The target is the Putative ATP-dependent zinc protease domain-containing protein from unclassified Candidatus Saccharibacteria.

Target sequence: MDTVQTKKVIGSAEHIKFPELQDTKVHARVDSGARTSAIWGNASVNEAGHLEVVFFDDPTLRHTFTAYGRLAVATSTGHIDKRFTVRLLAVVKGKKIRATFTIANRASQVYPVLIGRNILRGKFVVDVKQGKKLKTLERQRIAQLQSTLHEEGGV

Starting minibinder sequence: QLPFSPEELIEKLEKNASLFDLSEEIQDQMERFADRKDNGELTPEQEKVFEIYKELQVKVMKKFDAQ

This is the structural model for those sequences.
């Protein structure tokens, strides 16, 4: 309505940076079908009751959260997954956005981050013509994942 | 336009409404206050409502675990 013309254009895949995670920059899939964004991490509750997350399977990106949440998420296969959530500052297309991210194991996924409607709503318009450079990297990741599946089946 | 108050969400939980839909509704309410909560800008009444939403989400997760 009255805010459409002020929204930035975002492609189907973009870079996303996390200042609180040592300025780590990764690829993200823009998914308007997802209500809440997801970030690749492995989470567990420690003895103090705090959430420890290792992001992107990188042991140097281990962070402890005293404030965290939980959320039920419907997966693309229709299953309900229960996830921990954290709030993180993210930079996407030059915009600084603090948002809720579910913690998901995305080791076998092409994109380590999913940008959902909680980031897109009121801030972005999706244009699938954008992100051509990222589509090239997407193709490379798909080929790598397919090669891994052949190796698993052959080994 | 708010779909439900905390009292309505409590009633839905007691009546075994869809746990997935309820989890999303609770999160939607919390997201309306999330930035202000992060900045310490909620009123005392809003803080109480936010904490009720947090507790409801924990209860929803426990019901998932029981199934």
């Amino acid at each position: 309505m009255d805010t459409v013309q002020t929204k930035k254009v975002i492609g189907s895949a973009e870079h996303i940076k996390f200042p609180e995670l040592q300025d780590t920059k990764v690829h993200a899939r823009v998914d308007s079908g997802a209500r809440t964004s997801a970030i690749w991490g492995n989470a567990s509750v420690n003895e103090a009751g705090h959430l420890e997350v290792v992001f992107f399977d990188d042991p140097t990106l281990r962070h402890t959260f005293t404030a965290y949440g939980r959320l039920a998420v419907a997966t693309s296969t229709g299953h309900i997954d229960k996830r921990f959530t954290v709030r993180l500052l993210a930079v996407v297309k030059g915009k600084k956005i603090r948002a809720t991210f579910t913690i998901a194991n995305r080791a076998s996924q092409v994109y380590p981050v999913l940008i959902g409607r909680n980031i897109l709503r009121g801030k972005f318009v999706v244009d699938v013509k954008q992100g051509k450079k990222l589509k090239t990297l997407e193709r490379q990741r798909i080929a790598q994942l397919q090669s891994t599946l052949h190796e698993e089946g052959g080994v | 336009q708010l779909p439900f108050s905390p009292e309505e969400l409590i009633e839905k939980l007691e009546k075994n409404a869809s746990l997935f839909d309820l989890s999303e509704e609770i999160q939607d309410q919390m997201e309306r206050f999330a930035d202000r909560k992060d900045n310490g800008e909620l009123t005392p009444e809003q803080e109480k409502v936010f904490e009720i939403y947090k507790e409801l989400q924990v209860k929803v997760m426990k019901k998932f675990d029981a199934q």

Every structure and effect on binding described here comes from computation, not experiment.

## Round 1: A34L+D65F

If you make A34L+D65F in this binder, predicted binding to the target goes down. In the starting design, binder Ala34 on helix 2 rests against target Arg87, and binder Asp65 on helix 3 forms a salt bridge with target Lys82. The variant cannot be placed reliably on the target. Leucine may crowd the arginine and phenylalanine gives up a charge pair, but the two effects cannot be separated.

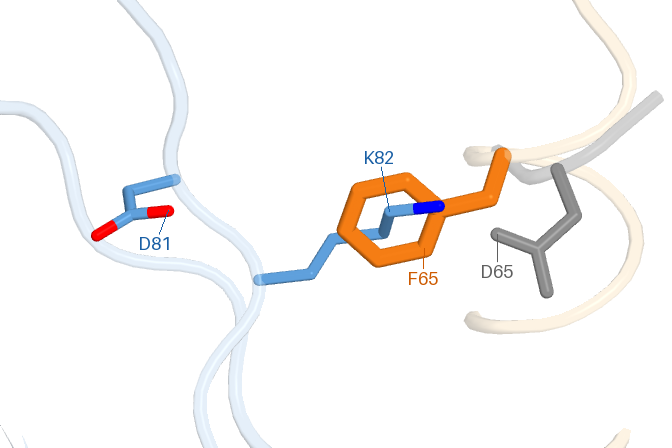
D65F, overlaid on the earlier design's pose near target Asp81 and Lys82, with the old side chain gray, the new one orange and target residues blue. Each close-up shows one of several predicted models, with close polar atoms joined by dashes; the text follows the consensus of the predictions, so the two can differ.

## Round 2: F20R+D35I+M61W

F20R+D35I+M61W likely disfavors complex formation, and strongly. Binder Phe20 covers a nonpolar patch on the target's strands, made of Ala72, Val73, Ala74 and Ile80. Binder Met61 sits nearby, while binder Asp35 pairs with target Arg87. No dependable arrangement emerges for the variant. Charge on the nonpolar patch, a lost salt bridge and a bulky tryptophan could each contribute.

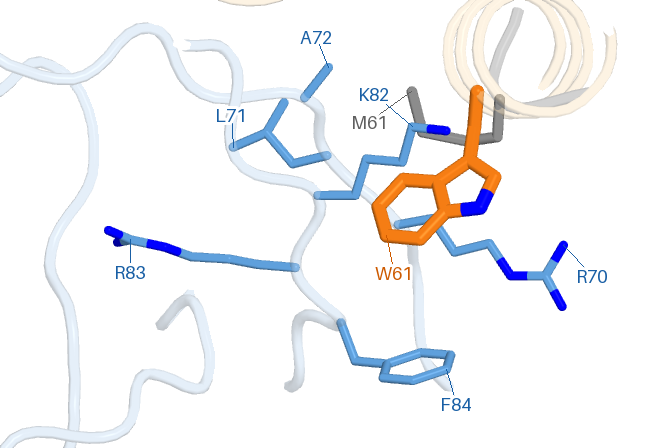
M61W among target Arg70, Leu71, Ala72 and Lys82.

## Round 3: F20Y+D28Q+F64Q

The predicted effect of F20Y+D28Q+F64Q on binding, judged against the best design so far, is a large reduction. Both binder phenylalanines lie against target Ala72 and Ile80, and binder Asp28 pairs with Arg35 in a target loop. The mutations add polarity over the patch and remove a charge beside the loop. Either could hurt, though the variant's position is too uncertain to show new contacts.

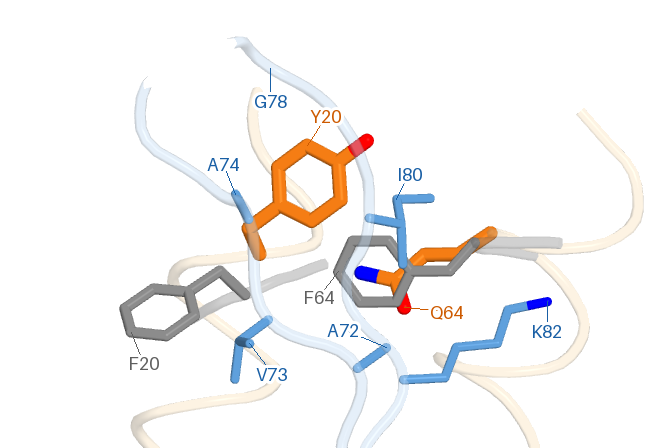
F20Y+F64Q near target Ala72, Val73, Ala74, Ile80 and Lys82.

## Round 4: M61T

What M61T does, basically, is sharply reduce predicted binding. Binder Met61 nestles among target Arg70, Leu71, Ala72 and Lys82, and with threonine there the complex is no longer well defined. This single mutation isolates the position. Long, flexible methionine can fit against the carbon stems of arginine and lysine, which short, branched threonine probably cannot reach.

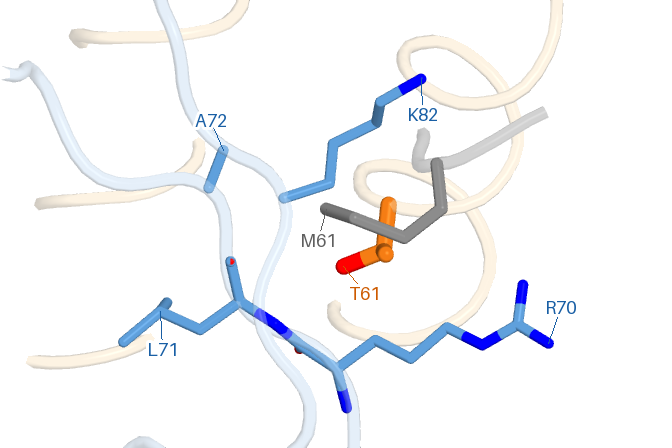
M61T beside target Arg70, Leu71, Ala72 and Lys82.

## Round 5: E24A

As for E24A, the binder ends up binding better in the prediction. Binder Glu24 both leans on target Arg35 and forms a salt bridge with it, whereas alanine keeps only the nonpolar contact. The contacts do not explain the gain. Possibly binder Asp28 already satisfies the arginine, leaving little for a neighboring acid to add. E24A is carried forward.

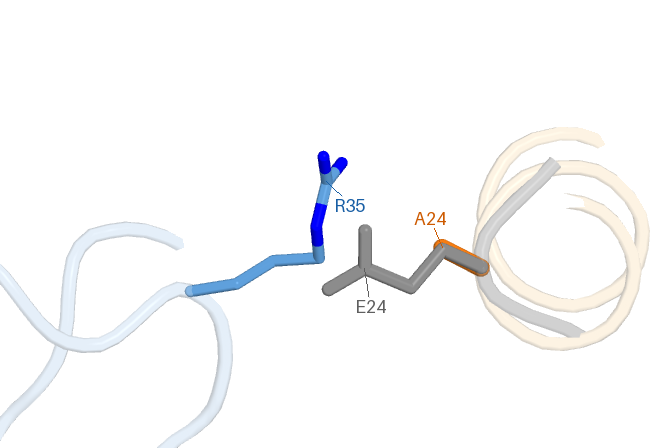
E24A next to target Arg35.

## Round 6: F20I+D21P+D38E

If you make F20I+D21P+D38E, computed binding drops steeply. Binder Phe20 loses the ring that covers the nonpolar patch, and binder Asp38, which pairs with target Arg87 and touches target Arg98, grows longer. Binder Asp21 has no lasting target contact, but proline could distort helix 2. With no trustworthy model of this complex, the cause stays open.

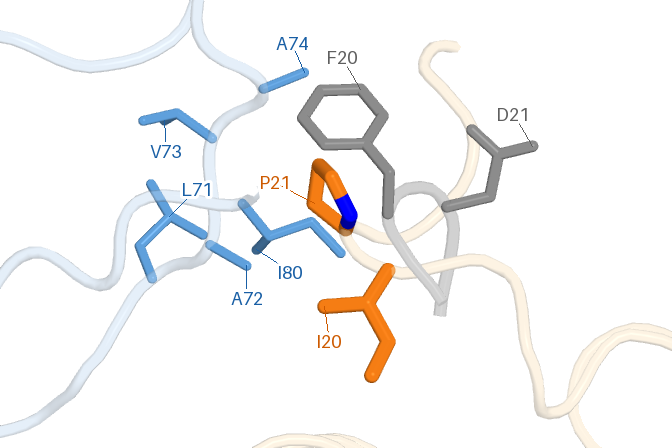
F20I+D21P near target Leu71, Ala72, Val73, Ala74 and Ile80.

## Round 7: Q57I

Q57I likely disfavors complex formation by a wide margin. In the best design so far, binder Gln57 on helix 3 lies against target Arg70 and hydrogen bonds to its backbone. The variant finds no convincing placement. An isoleucine side chain cannot make that bond, which suggests that the glutamine amide helps hold helix 3 against the target strand.

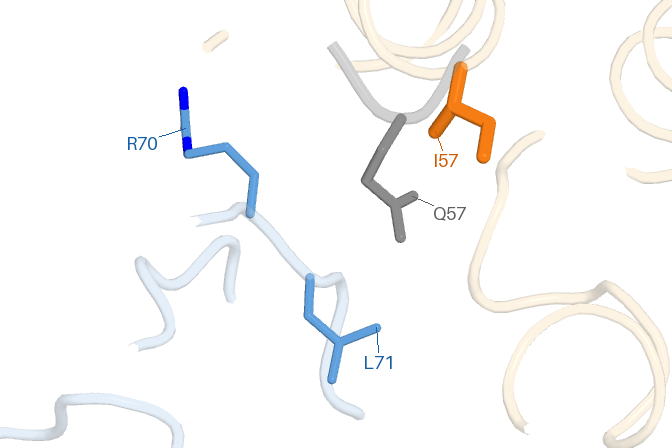
Q57I, overlaid on the earlier design's pose, beside target Arg70 and Leu71.

## Round 8: F20Q+D35N

The computed effect of F20Q+D35N on binding, relative to the best design so far, is a reduction. Of the patch that binder Phe20 covers, glutamine reaches only target Ala74. Binder Asn35 offers target Arg87 a hydrogen bond in place of a salt bridge. Elsewhere, binder Glu31 gains hydrogen bonds to target Asn118 and the Thr100 backbone, while binder Asp38 and Gln57 stop packing against target Arg98 and Arg70, respectively. The losses appear to outweigh the gains, though neither mutation can be singled out.

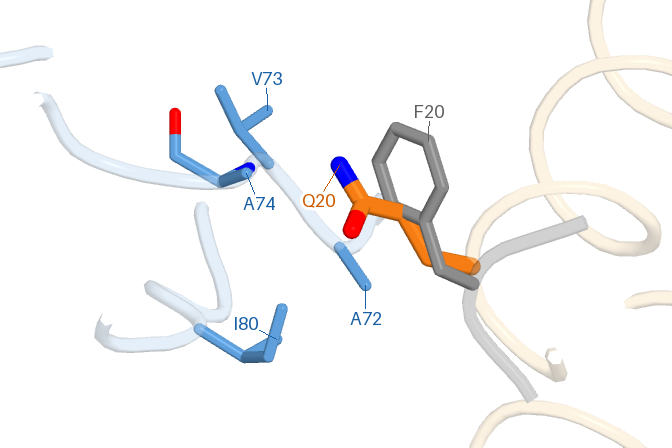
F20Q beside target Ala72, Val73, Ala74 and Ile80.

## Round 9: F20Q+Q27N+D28E

What F20Q+Q27N+D28E does is greatly reduce modelled binding. It removes the binder's Phe20 ring, shortens binder Gln27 where it meets target Leu71, and lengthens the acid facing target Arg35. Together these changes may upset how helix 2 is seated, but the variant's placement is too doubtful to tell.

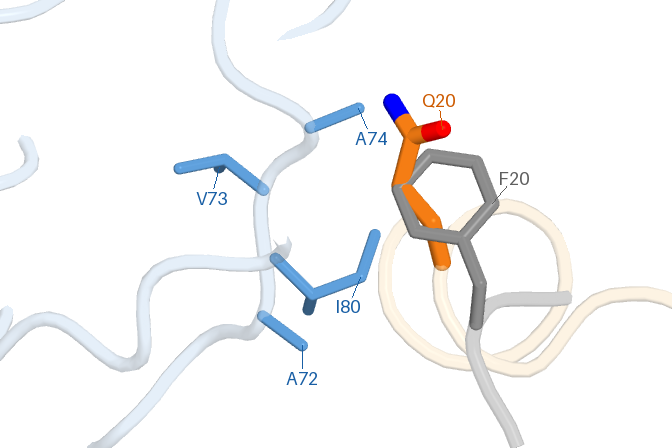
F20Q with target Ala72, Val73, Ala74 and Ile80.

## Round 10: F20Q+A24E+Q27N

As for F20Q+A24E+Q27N, the binder is predicted to end up binding far worse. Binder Gln20 keeps target Val73, Ala74 and Ile80 but loses Ala72. Binder Glu24 touches target Arg35 without a salt bridge, and binder Asn27 stays on target Leu71 while adding a hydrogen bond to target Thr36. Binder Ser23 and Glu31 gain contacts, and binder Gln57 stops packing against target Arg70. This mixed picture does not account for so large a drop.

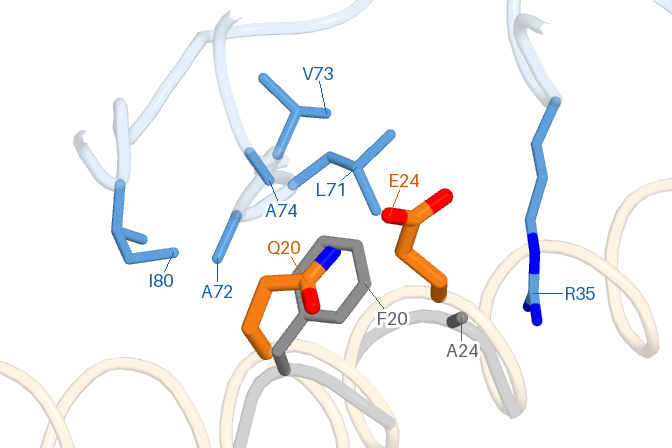
F20Q+A24E near target Arg35, Leu71, Ala72, Val73, Ala74 and Ile80.

## Round 11: D21G+F64L

If you make D21G+F64L, predicted binding more or less stays put. Binder position 21 makes no persistent target contact before or after. Binder Leu64 keeps target Ile80 and Lys82 but gives up Ala72, against which binder Ser23 now packs. A smaller nonpolar side chain therefore seems adequate at position 64. The pair is not carried forward.

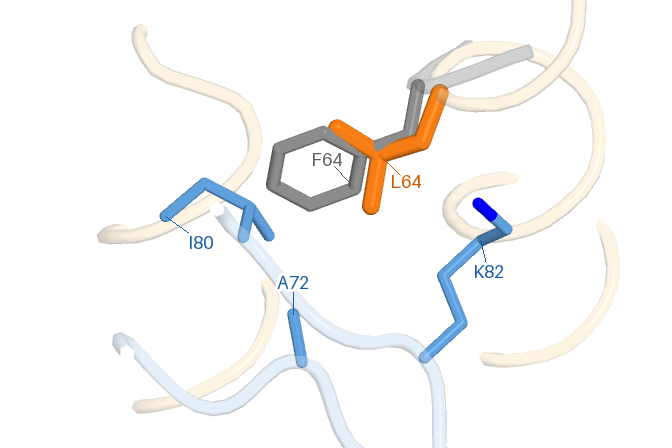
F64L beside target Ala72, Ile80 and Lys82.

## Round 12: D28V

D28V likely disfavors complex formation severely. Binder Asp28 forms a salt bridge with target Arg35, which valine merely grazes. With alanine already at binder position 24, the mutation plausibly leaves that arginine without an acidic partner.

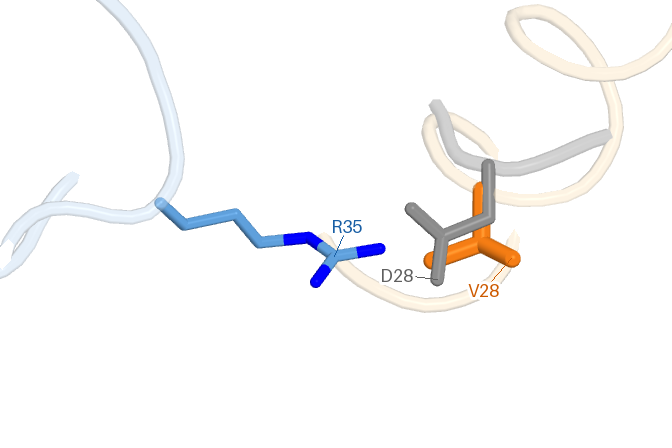
D28V next to target Arg35.

## Round 13: A24E+D28E+F64L

The predicted effect of A24E+D28E+F64L on binding, judged against the best design so far, is an improvement. Binder Glu24 and Glu28 both form salt bridges with target Arg35. Binder Leu64 again rests on target Ile80 and Lys82, while binder Ser23 and Asp65 add packing against target Ala72 and Lys82, respectively.

Removing Glu24 helps in round 5, so its value seems to depend on its neighbors. Perhaps the longer acid at position 28 lets both share the arginine, though no variant isolates this. All three mutations are kept, undoing E24A.

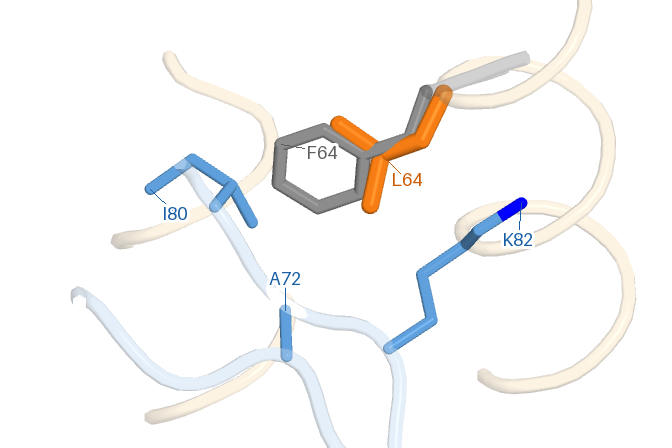
F64L with target Ala72, Ile80 and Lys82.

## Round 14: F20Q+V58E

What F20Q+V58E does, basically, is boost predicted binding. Binder Gln20 lies across target Val73, Ala74 and Ile80, losing only Ala72. Binder Val58 has no stable target contact, whereas glutamate just brushes target Arg70 and may add some charge attraction. Binder Glu24 now reaches target Leu71, and binder Asp65 stops packing against target Lys82.

F20Q appears in the poorer variants of rounds 8 to 10, but with different companions and in a different background, so its own contribution is unknown. Both mutations are carried forward.

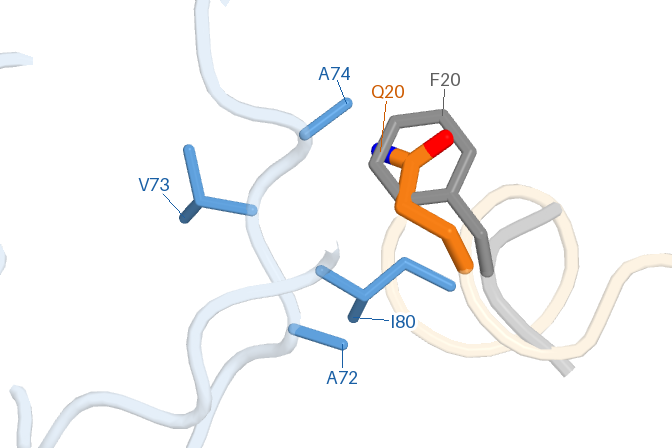
F20Q near target Ala72, Val73, Ala74 and Ile80.

## Round 15: S18N+D21E

As for S18N+D21E, the binder is expected to end up binding better. Binder position 18, in a loop, has no regular target contact with either side chain. Binder Glu21 forms a salt bridge with target Arg35 that aspartate does not, presumably because it reaches one carbon farther. Binder Gln20 also gains a hydrogen bond to the backbone of target Ala72. These bonds are a plausible explanation, although neither mutation is tested alone. Both are kept.

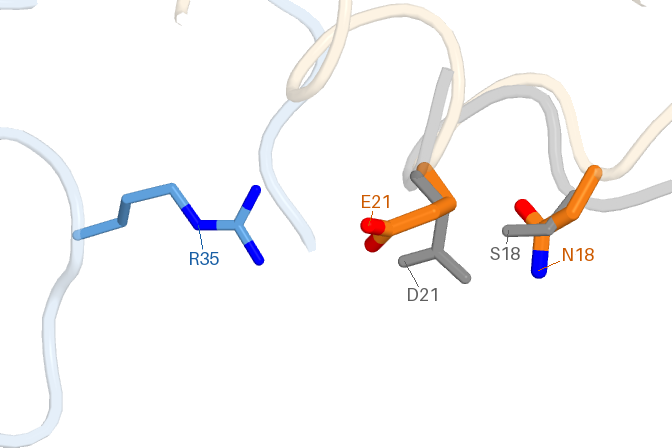
S18N+D21E with target Arg35.

## Round 16: L13I+M30I

If you make L13I+M30I, modelled binding goes down. Binder positions 13, on helix 1, and 30, on helix 2, make no sustained target contact before or after. Yet binder Leu64 comes away from target Ile80 and Lys82, while binder Glu28 and Asp65 gain salt bridges to target Arg35 and Arg70, respectively. Isoleucine branches close to the backbone and may shift how the helices fit together, at a cost the salt bridges do not repay.

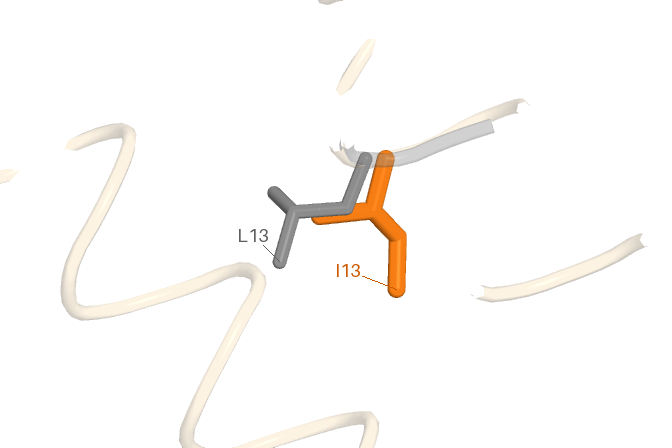
L13I, with no target residue close enough to be drawn.

## Round 17: Q27N+D35N

Q27N+D35N likely leaves complex formation about unchanged. Binder Asn27 keeps the contact with target Leu71, and binder Asn35 trades a salt bridge with target Arg87 for a hydrogen bond. Binder Glu28 gains a salt bridge to target Arg35, which may compensate. Neither mutation is adopted.

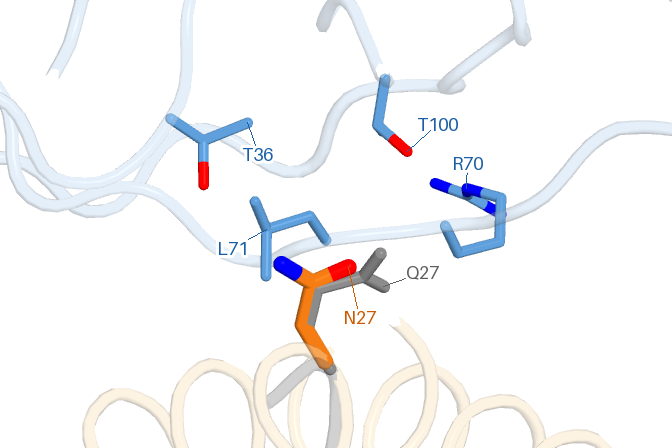
Q27N among target Thr36, Arg70, Leu71 and Thr100.

## What this target wants from a binder

The best design overall comes from round 15. It carries S18N+F20Q+D21E+D28E+V58E+F64L and is predicted to bind far better than the start, with a confidently modelled interface.

Final sequence: QLPFSPEELIEKLEKNANLQELSEEIQEQMERFADRKDNGELTPEQEKVFEIYKELQEKVMKKLDAQ

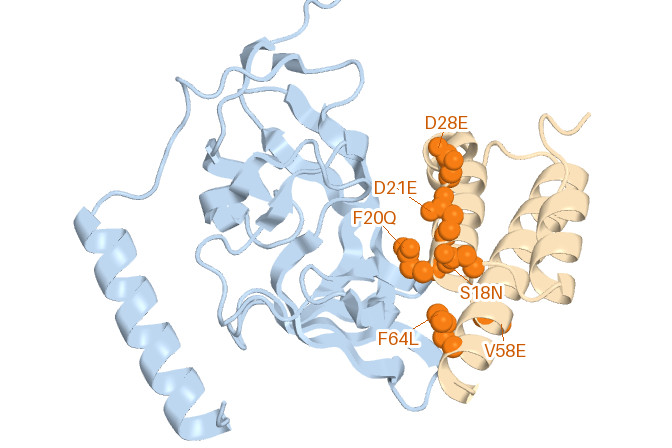
The whole final complex, with the target pale blue, the binder pale orange and side chains that differ from the start as orange spheres.

The predictions favor close packing and backbone hydrogen bonds along the target's strands. The clearest cases are binder Met61, whose long nonpolar side chain fits among target Arg70, Leu71, Ala72 and Lys82, and binder Gln57, whose amide bonds to the target backbone. Binder Ser23 bonds to the same strand, and binder Gln27 rests on target Leu71. Binder position 64 accepts leucine or phenylalanine. At binder position 20, phenylalanine or, in a suitable background, glutamine covers target Ala74 and Ile80.

The predictions also favor acids facing the target's basic residues. Target Arg87 pairs with binder Glu31, Asp35 and Asp38, with small Ala34 alongside, and target Lys82 pairs with binder Asp65. Target Arg35 draws on binder positions 21, 24 and 28, with Glu21 supplying the salt bridge in the final design. Placement seems to matter more than simply adding salt bridges.

The predictions argue most directly against threonine at binder position 61, isoleucine at 57, and valine at 28 when no other acid pairs with target Arg35. Combined mutations also suggest caution with proline in helix 2, bulky replacements at the interface, and changes that may disturb how the binder's own helices pack.